# A nanobody against a plant pentatricopeptide repeat protein

A tryptophan projected from a loop on the target, next to a helical surface with both nonpolar and charged side chains. The target was a pentatricopeptide repeat-containing protein from rosids, possibly a single domain of it, and the binder was a nanobody. Nothing was measured: every structure was computed, and every statement about binding was inferred from those models.

Target sequence: MKSGLKVFDEIPKWNVVAWTSLIAGYVNNDCASEAIRVFKDMESLNVEPNEITLVNVHVACARSRDLGTGKLVHSRVHQLGYDPFVSNCNPNLVLATAIFNVYVKCSNLNTARDLFDKMPKRNLVAWN

Starting nanobody: QVQLQESGGGLVQPGGSLRLSCAASGSTSSIHVMGWYRQAPGKQRELVAAITINSYTYYADSVKGRFTISRDNAKNTVYLQMNSLKPEDTAVYYCTAFSRTAKRIYWGQGTQVTVSS

In silico complex, binder last:
């Protein structure tokens, strides 16, 4: 067998749920840097992340204190139309909290306070 | 250049068990994730289970609690223990592996699993 591919020139992709579960596995076992690497693997195969993916990656960025990656993934949230801090969105509070926590854990408290002020109205998570 | 060789498929009655194996050969040092896909007649291909080199797992909801994926990194082999099999588990099961350095997913030839009375 030359390549192990079943379908000639097309490479089938694992779905977003599978990738997200593996990322979450690394996050839940204190392997935050590897979770970020798996997210990059997922994107290298052109698998579009969903909101659950982005939550887990922000948790990983917060735990690893990786502000640079956290900002890039936050920008990705905006590009995909999920930004919970933009007006007239139907906000995802879990995602908002995950993004906010990146800035808190990375000691970017001015940005964290700005985001807290923009937090969606209902059921705000208490600031630690 | 990774080759995947499946074994362990066959016919089984409902409620029975099978164990699938898949050995990887070739340039295996960069394989980070291995797993199993299945395709039943007339259905879309479904990723059933996957396991990272660090033993973190994914399971499709349809198989949680019944199937267990495991991995022997020394042998570059992945296993799927399938318990409490149902007729809806009937499919061709394909081994799959992701190589991080090649940025490529490899597929085996498939092994038939048939669950019928």
């Amino acid at each position: 067998m030359k390549s192990g591919l079943k379908v000639f020139d097309e490479i089938p992709k694992w779905n977003v749920v599978a990738w997200t579960s593996l990322i979450a596995g690394y996050v839940n076992n204190d392997c935050a840097s590897e979770a970020i690497r798996v997210f990059k693997d997922m994107e290298s195969l052109n698998v579009e992340p969903n909101e659950i993916t982005l939550v887990n990656v922000h948790v990983a960025c917060a735990r690893s204190r990786d502000l640079g990656t956290g900002k890039l993934v936050h920008s990705r949230v905006h590009q995909l139309g999920y930004d919970p801090f933009v007006s007239n969105c139907n906000p995802n509070l879990v995602l908002a909290t995950a993004i906010f926590n990146v800035y808190v854990k990375c000691s970017n408290l001015n940005t964290a306070r700005d985001l807290f002020d923009k937090m969606p109205k209902r059921n705000l998570v208490a600031w630690n | 250049q990774v080759q995947l060789q499946e074994s362990g498929g066959g016919l089984v009655q409902p409620g029975g068990s099978l164990r699938l194996s898949c050995a990887a050969s070739g340039s295996t040092s960069s394989i980070h994730v291995m797993g199993w896909y299945r395709q039943a007649p007339g259905k879309q291909r479904e990723l059933v289970a996957a396991i990272t080199i660090n033993s973190y797992t994914y399971y499709a909801d349809s198989v949680k609690g019944r199937f267990t994926i495991s991995r022997d990194n020394a042998k570059n082999t992945v296993y799927l223990q399938m318990n409490s099999l149902k007729p809806e588990d009937t499919a061709v099961y394909y081994c799959t592996a992701f190589s991080r350095t090649a940025k490529r997913i490899y597929w085996g030839q498939g092994t038939q699993v048939t669950v019928s009375s």

Residues are numbered sequentially along each chain, not by an antibody scheme. The tryptophan, target W14, lay against the binder's framework, CDR1 and CDR3. CDR2 covered the target's helical stretch from V17 to N29, while CDR3 also reached target E34, R37, D41 and L45. Each variant was made from, and compared with, the best design so far.

## The helical face and the tryptophan beside it

The first variant combined Y56D and Y58H in CDR2. Binder Y56 had rested on target G25, Y26 and N29, and binder Y58 on target V17, A18 and S21. Predicted binding was far weaker, and the starting design was retained. The variant could not be placed reliably on the target. A carboxylate and a smaller, polar ring probably made poor covers for this uncharged surface, though the two effects could not be separated.

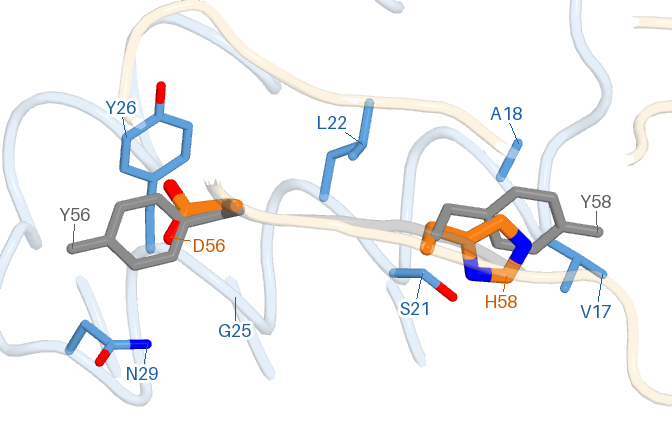
Y56D and Y58H, laid onto the earlier design's pose near target V17, A18, S21, G25, Y26 and N29, with old side chains gray, new ones orange and target residues blue. Dashes in these pictures mark polar contacts in a single prediction; only those that persist from model to model count as bonds in the text.

V33N changed a CDR1 valine that touched target W14 and L22. This variant was a poorer predicted binder and was set aside. Its position on the target was uncertain, so no new contacts could be read. Asparagine is close to valine in size, but its amide needs hydrogen-bond partners, which these largely nonpolar neighbors were unlikely to supply.

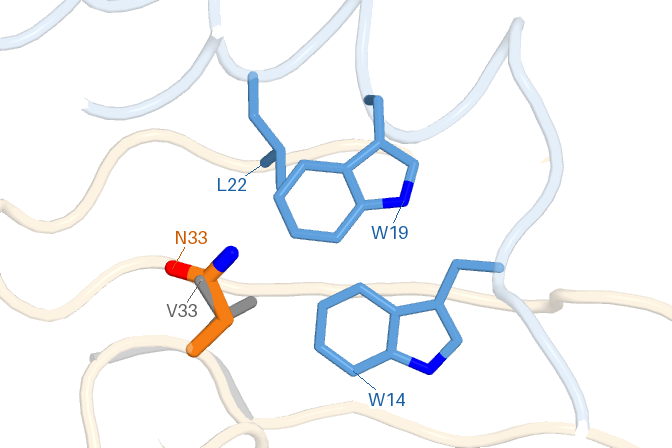
V33N, laid onto the earlier design's pose beside target W14, W19 and L22.

Y58F in CDR2 was paired with R104K in CDR3. The tyrosine had covered target V17, A18 and S21, whereas the arginine only grazed target L5. Together they were predicted to stabilize the complex, and both were carried forward. F58 now lay against target L22 and G25, and K104 brushed target L45. Binder H32 lost its hydrogen bond to target E34, binder Y37 lost its bond to the target K13 backbone, and binder L47 left W14. Removing a hydroxyl may have suited the nonpolar helical face, but neither change was tested alone, and the contacts did not clearly explain the gain.

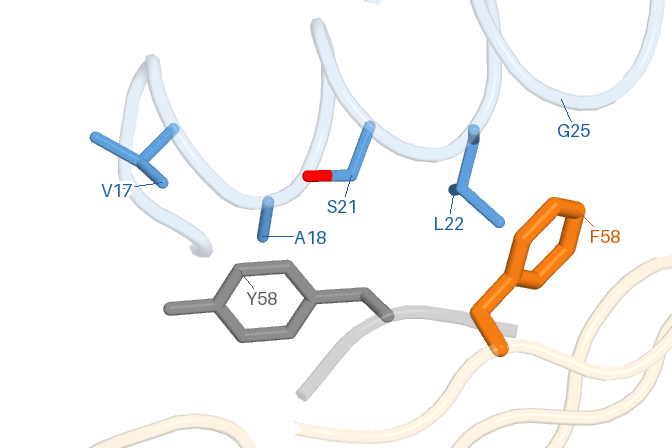
Y58F with target V17, A18, S21, L22 and G25.

## The target's tyrosine and charged patch

Binder T52, in CDR2, both touched target Y26 and hydrogen-bonded to it. T52I was expected to reduce affinity sharply and was dropped. The model gave no dependable arrangement for the complex. Isoleucine keeps threonine's branched shape but is larger and has no hydroxyl, so a lost hydrogen bond, crowding or both could have been responsible.

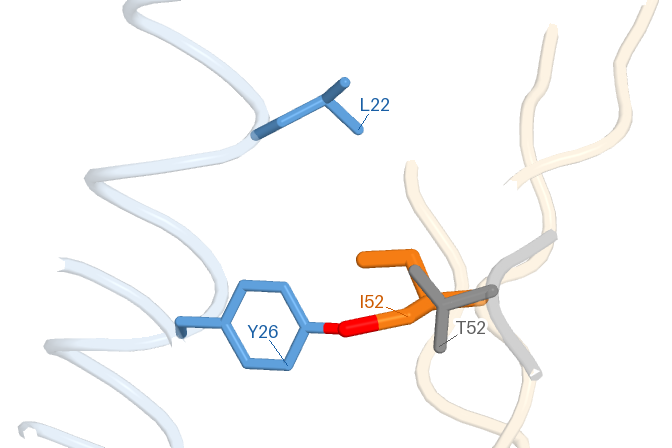
T52I beside target L22 and Y26.

R100H altered a CDR3 arginine that formed a salt bridge with target D41 and lay against target R37, despite their like charges. The result was a much poorer predicted binder, with no trustworthy placement, and R100 stayed. Histidine is shorter and mostly neutral at physiological pH, so it probably could not replace the salt bridge. Any relief from repulsion by R37 apparently did not compensate.

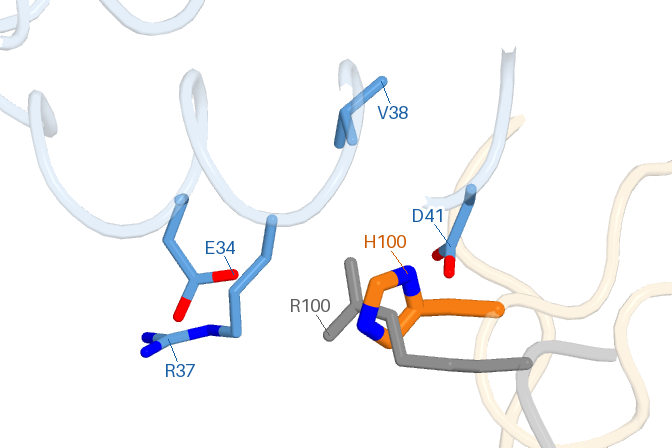
R100H among target E34, R37, V38 and D41.

## Around the tryptophan

V33I added one carbon to the CDR1 valine that met target W14 and L22. Predicted binding was stronger, and this became the best design so far. I33 kept both neighbors and also reached target W19. Elsewhere, binder Y37 picked up target P12, binder L47 moved from target A18 back to W14, and binder T52 gained target L22 as F58 lost it. The extra carbon probably filled spare room in this hydrophobic hollow while preserving valine's branching next to the backbone.

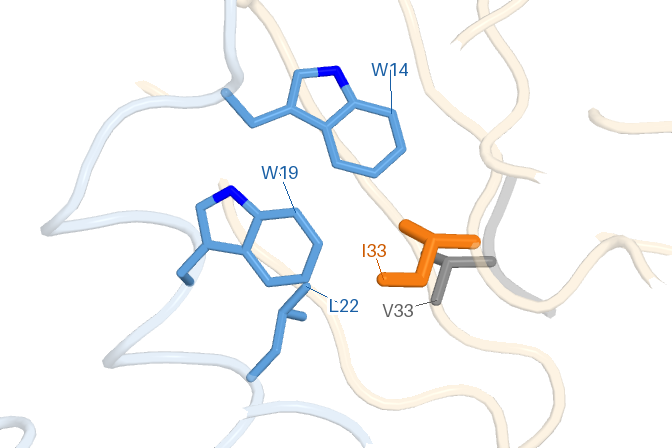
V33I with target W14, W19 and L22.

At the base of CDR3, T96D replaced a threonine resting against target W14. Predicted binding was essentially unchanged, so the threonine was kept. D96 stayed in contact with the tryptophan and formed a hydrogen bond to it. The cost of partly shielding a charge from water may have cancelled the value of that bond.

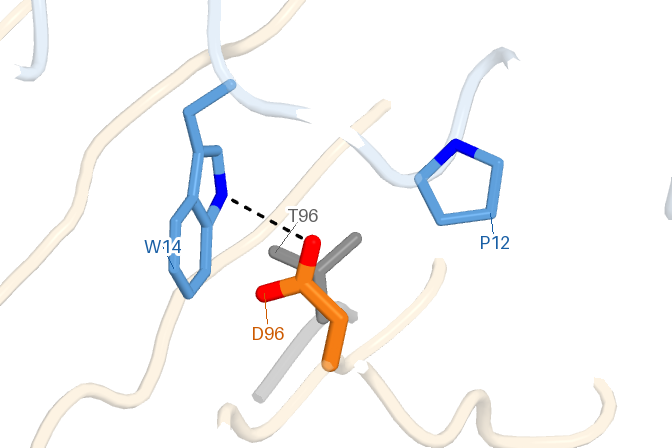
T96D near target P12 and W14.

## CDR2 along the helix

Binder N54 lay against target Y26 and made a hydrogen bond with it. N54K was predicted to destabilize the complex and was not kept. The lysine still touched Y26, but the hydrogen bond was gone, and no salt bridge to nearby target E34 appeared. A short side chain able to accept a hydrogen bond seemed to suit this position better than a long, flexible cation.

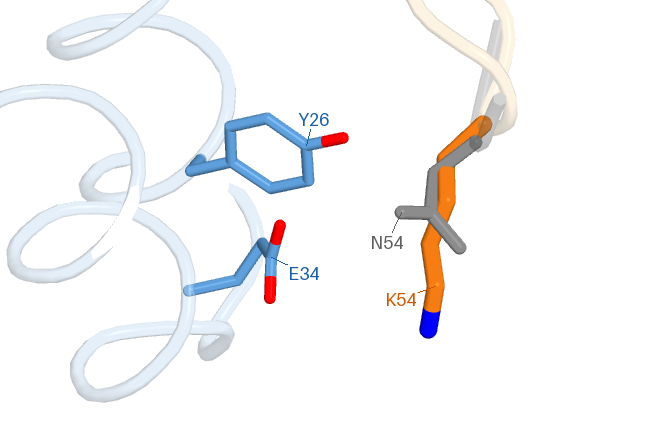
N54K with target Y26 and E34.

T57N changed a CDR2 residue that had only a glancing contact with target L22. Expected affinity stayed about level, and the best design so far retained T57. The asparagine was just as marginal to L22, which suggested that this position contributed little directly to the interface.

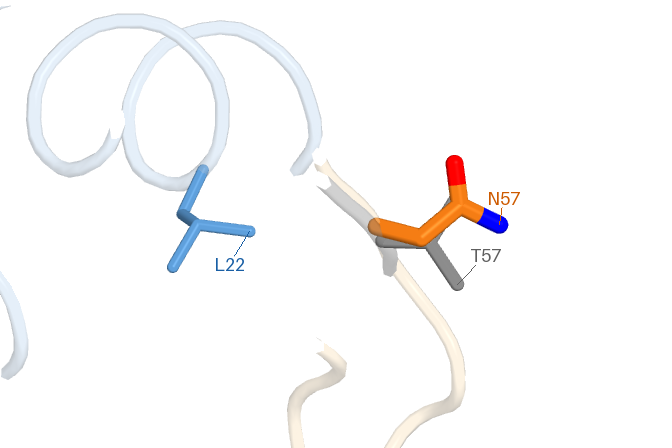
T57N near target L22.

F58M replaced the CDR2 ring that, in the best design so far, sat on target V17 and A18. The variant was a poorer predicted binder, so F58 remained. Methionine contacted target S21 and L22 instead. Binder L47 slid from target W14 to A18 and binder W107 gained W14, while the contacts of binder Y37 with target P12 and binder T52 with target L22 disappeared. A flat, rigid ring may have covered this shallow surface, and steadied its neighbors, better than a flexible chain.

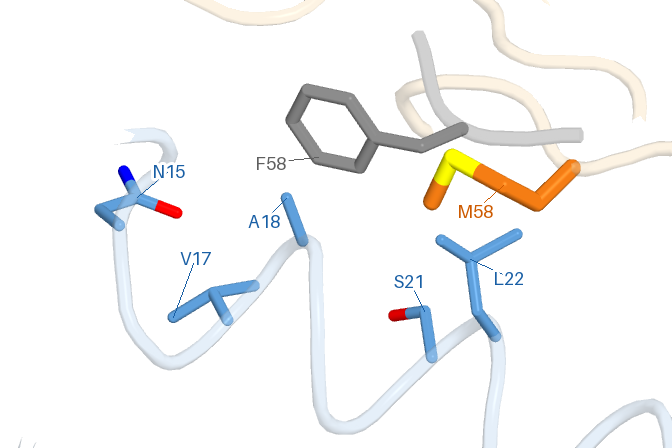
F58M with target N15, V17, A18, S21 and L22.

## The tryptophan's flanks and the adjoining helix

In CDR3, binder I105 bridged target W14 and L45. I105T was expected to reduce affinity and was discarded. The threonine only skimmed target I11, P12, W14 and L45. Being smaller and more polar, it probably left this hydrophobic groove underfilled.

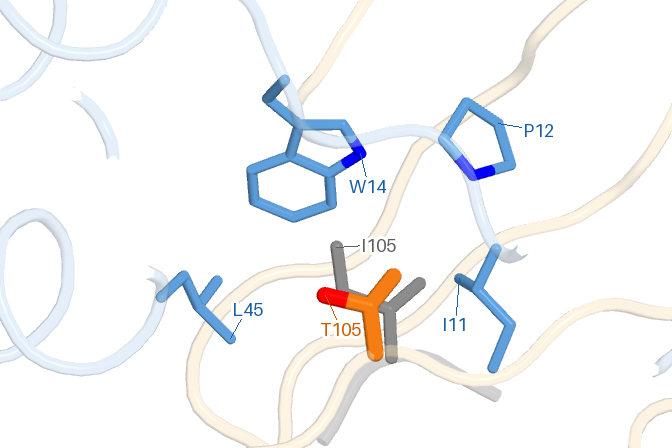
I105T near target I11, P12, W14 and L45.

I33L in CDR1 came together with T57V in CDR2. The isoleucine had nestled among target W14, W19 and L22, and the threonine had been at the fringe of L22. Predicted binding was much weaker, and neither change was adopted. The nanobody shifted on the target, leaving L33 with only W14 and V57 grazing target Y26. Binder Y37, L47 and T52 lost target P12, W14 and L22, respectively. Binder F58 gained L22, and binder W107 gained W14 and a hydrogen bond to the P12 backbone. Leucine branches farther from the backbone than isoleucine and may have fitted the hollow poorly, although a contribution from T57V could not be excluded.

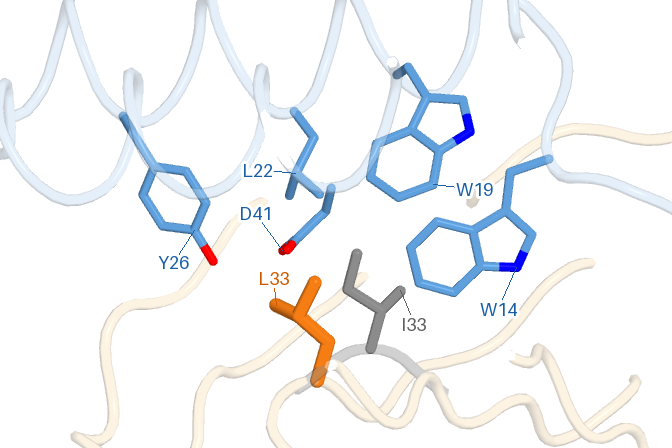
I33L with target W14, W19, L22, Y26 and D41.

Another variant joined F58S in CDR2 with I105Y in CDR3. Binder F58 had covered target V17 and A18, and binder I105 had touched target W14 and L45. The pair was predicted to destabilize the complex severely and was dropped. Y105 nevertheless reached target I11, K13, W14 and L45, and hydrogen-bonded to W19 and the W14 backbone. S58 touched only target L22. Binder L47 gained target A18, but binder Y37, Y56 and F98 lost target P12, G25 and W14, respectively. Either the missing ring at 58 or the displacement of F98 by a bulky tyrosine could have outweighed the new bonds.

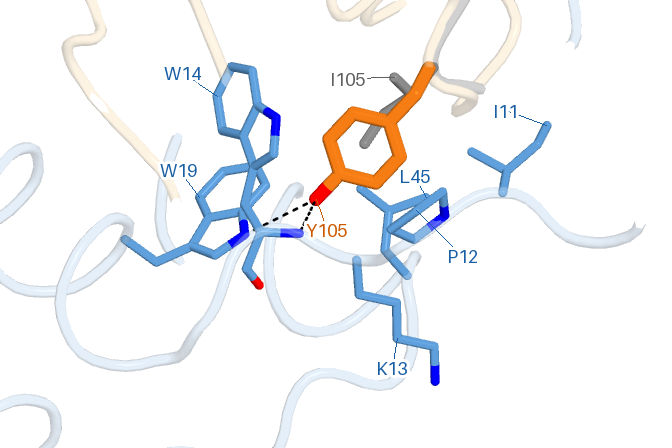
I105Y with target I11, P12, K13, W14, W19 and L45.

## The helical face and its hydrophobic hollow

Y56I replaced the CDR2 tyrosine lying over target G25, Y26 and N29. It was expected to enhance affinity and was carried into the best design so far. I56 preserved those contacts and added target L22, although binder Y37 lost target P12. The position evidently did not need an aromatic ring, and a compact hydrophobic side chain may have settled more closely against the helix.

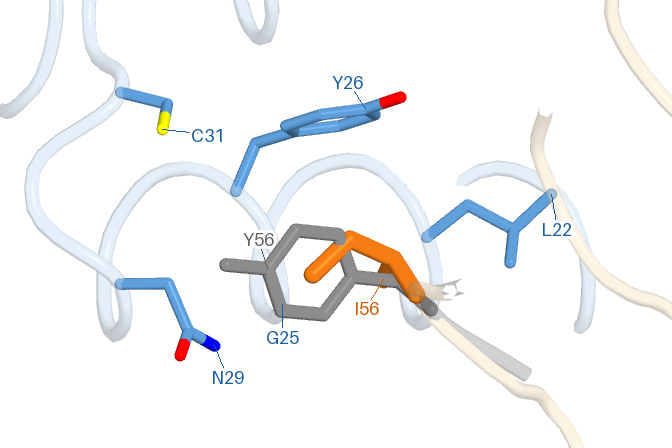
Y56I with target L22, G25, Y26, N29 and C31.

N54D put a charge on the CDR2 asparagine that touched and hydrogen-bonded to target Y26. The variant was neither a better nor a poorer predicted binder to any clear degree, and N54 was retained. D54 kept both interactions with Y26 but brought its negative charge close to target E34, while binder Y37 regained target P12. Taken with N54K, this suggested that a short hydrogen-bond acceptor mattered more here than charge.

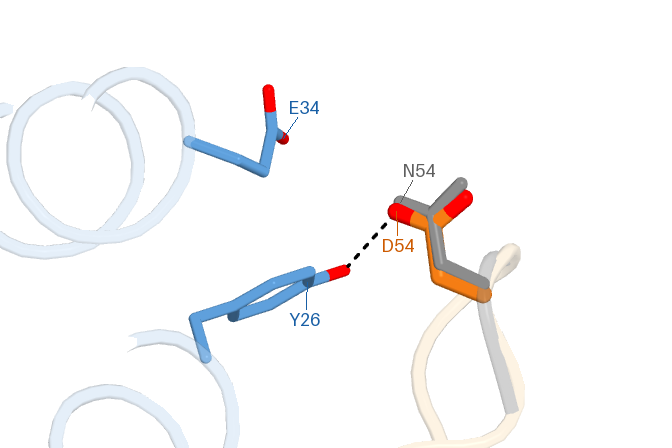
N54D with target Y26 and E34.

I33P changed the CDR1 isoleucine seated against target W14, W19 and L22. Predicted binding was far weaker, and I33 stayed. Proline kept W14 and L22 but did not reach W19, and the nanobody moved. Binder W107 gained a hydrogen bond to the target P12 backbone, while binder Y37 lost its bond to the K13 backbone, binder L47 lost W14 and binder T52 lost L22. Proline's short ring and missing backbone NH probably underfilled the hollow and disturbed the end of CDR1.

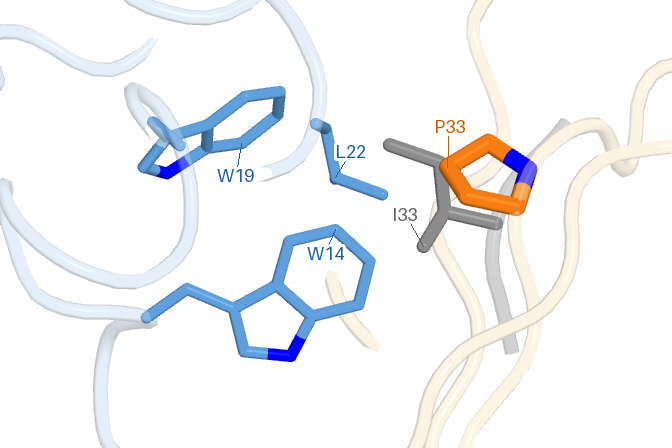
I33P with target W14, W19 and L22.

## What the target favored

The best design overall carried V33I, Y56I, Y58F and R104K. It was a far better predicted binder than the starting nanobody, and its interface was modelled with confidence.

Final nanobody: QVQLQESGGGLVQPGGSLRLSCAASGSTSSIHIMGWYRQAPGKQRELVAAITINSITFYADSVKGRFTISRDNAKNTVYLQMNSLKPEDTAVYYCTAFSRTAKKIYWGQGTQVTVSS

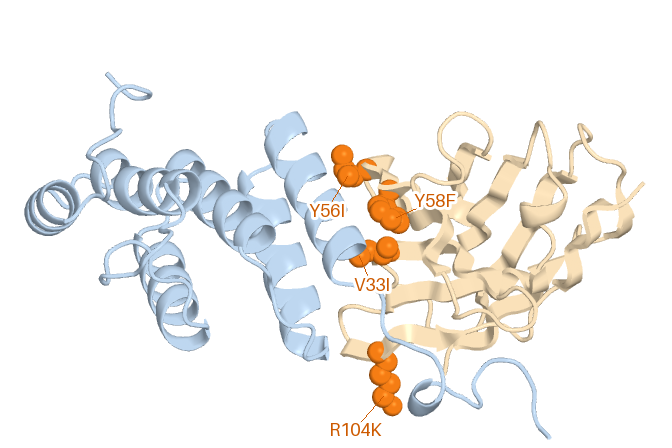
The whole final complex, with the target pale blue, the binder pale orange and the side chains that differ from the start as orange spheres.

The predictions favored a close, mostly hydrophobic enclosure for target W14, supplied by binder I33, Y37, L47, T96, F98 and I105. Position 33 did best with isoleucine, which also reached target W19 and L22. Position 105 preferred isoleucine to threonine for spanning W14 and L45.

On the helical face, the models favored isoleucine at binder position 56 and phenylalanine over methionine at 58. Target Y26 called for small hydrogen-bonding partners: threonine at 52, and asparagine or aspartate at 54. The charged patch favored arginine at 100, which formed salt bridges with target E34 and D41 in the final model. Binder positions 57 and 96 tolerated the single polar changes tried, and the role of K104 remained unresolved.

The predictions argued against asparagine or proline at 33, isoleucine at 52, lysine at 54 and histidine at 100. Leucine at 33, aspartate at 56, histidine or serine at 58 and tyrosine at 105 were also suspect, though each was seen only alongside another change. Added hydrogen bonds did not by themselves strengthen predicted binding, and the clearest gains came from nonpolar side chains that reached more of the target while keeping their existing contacts.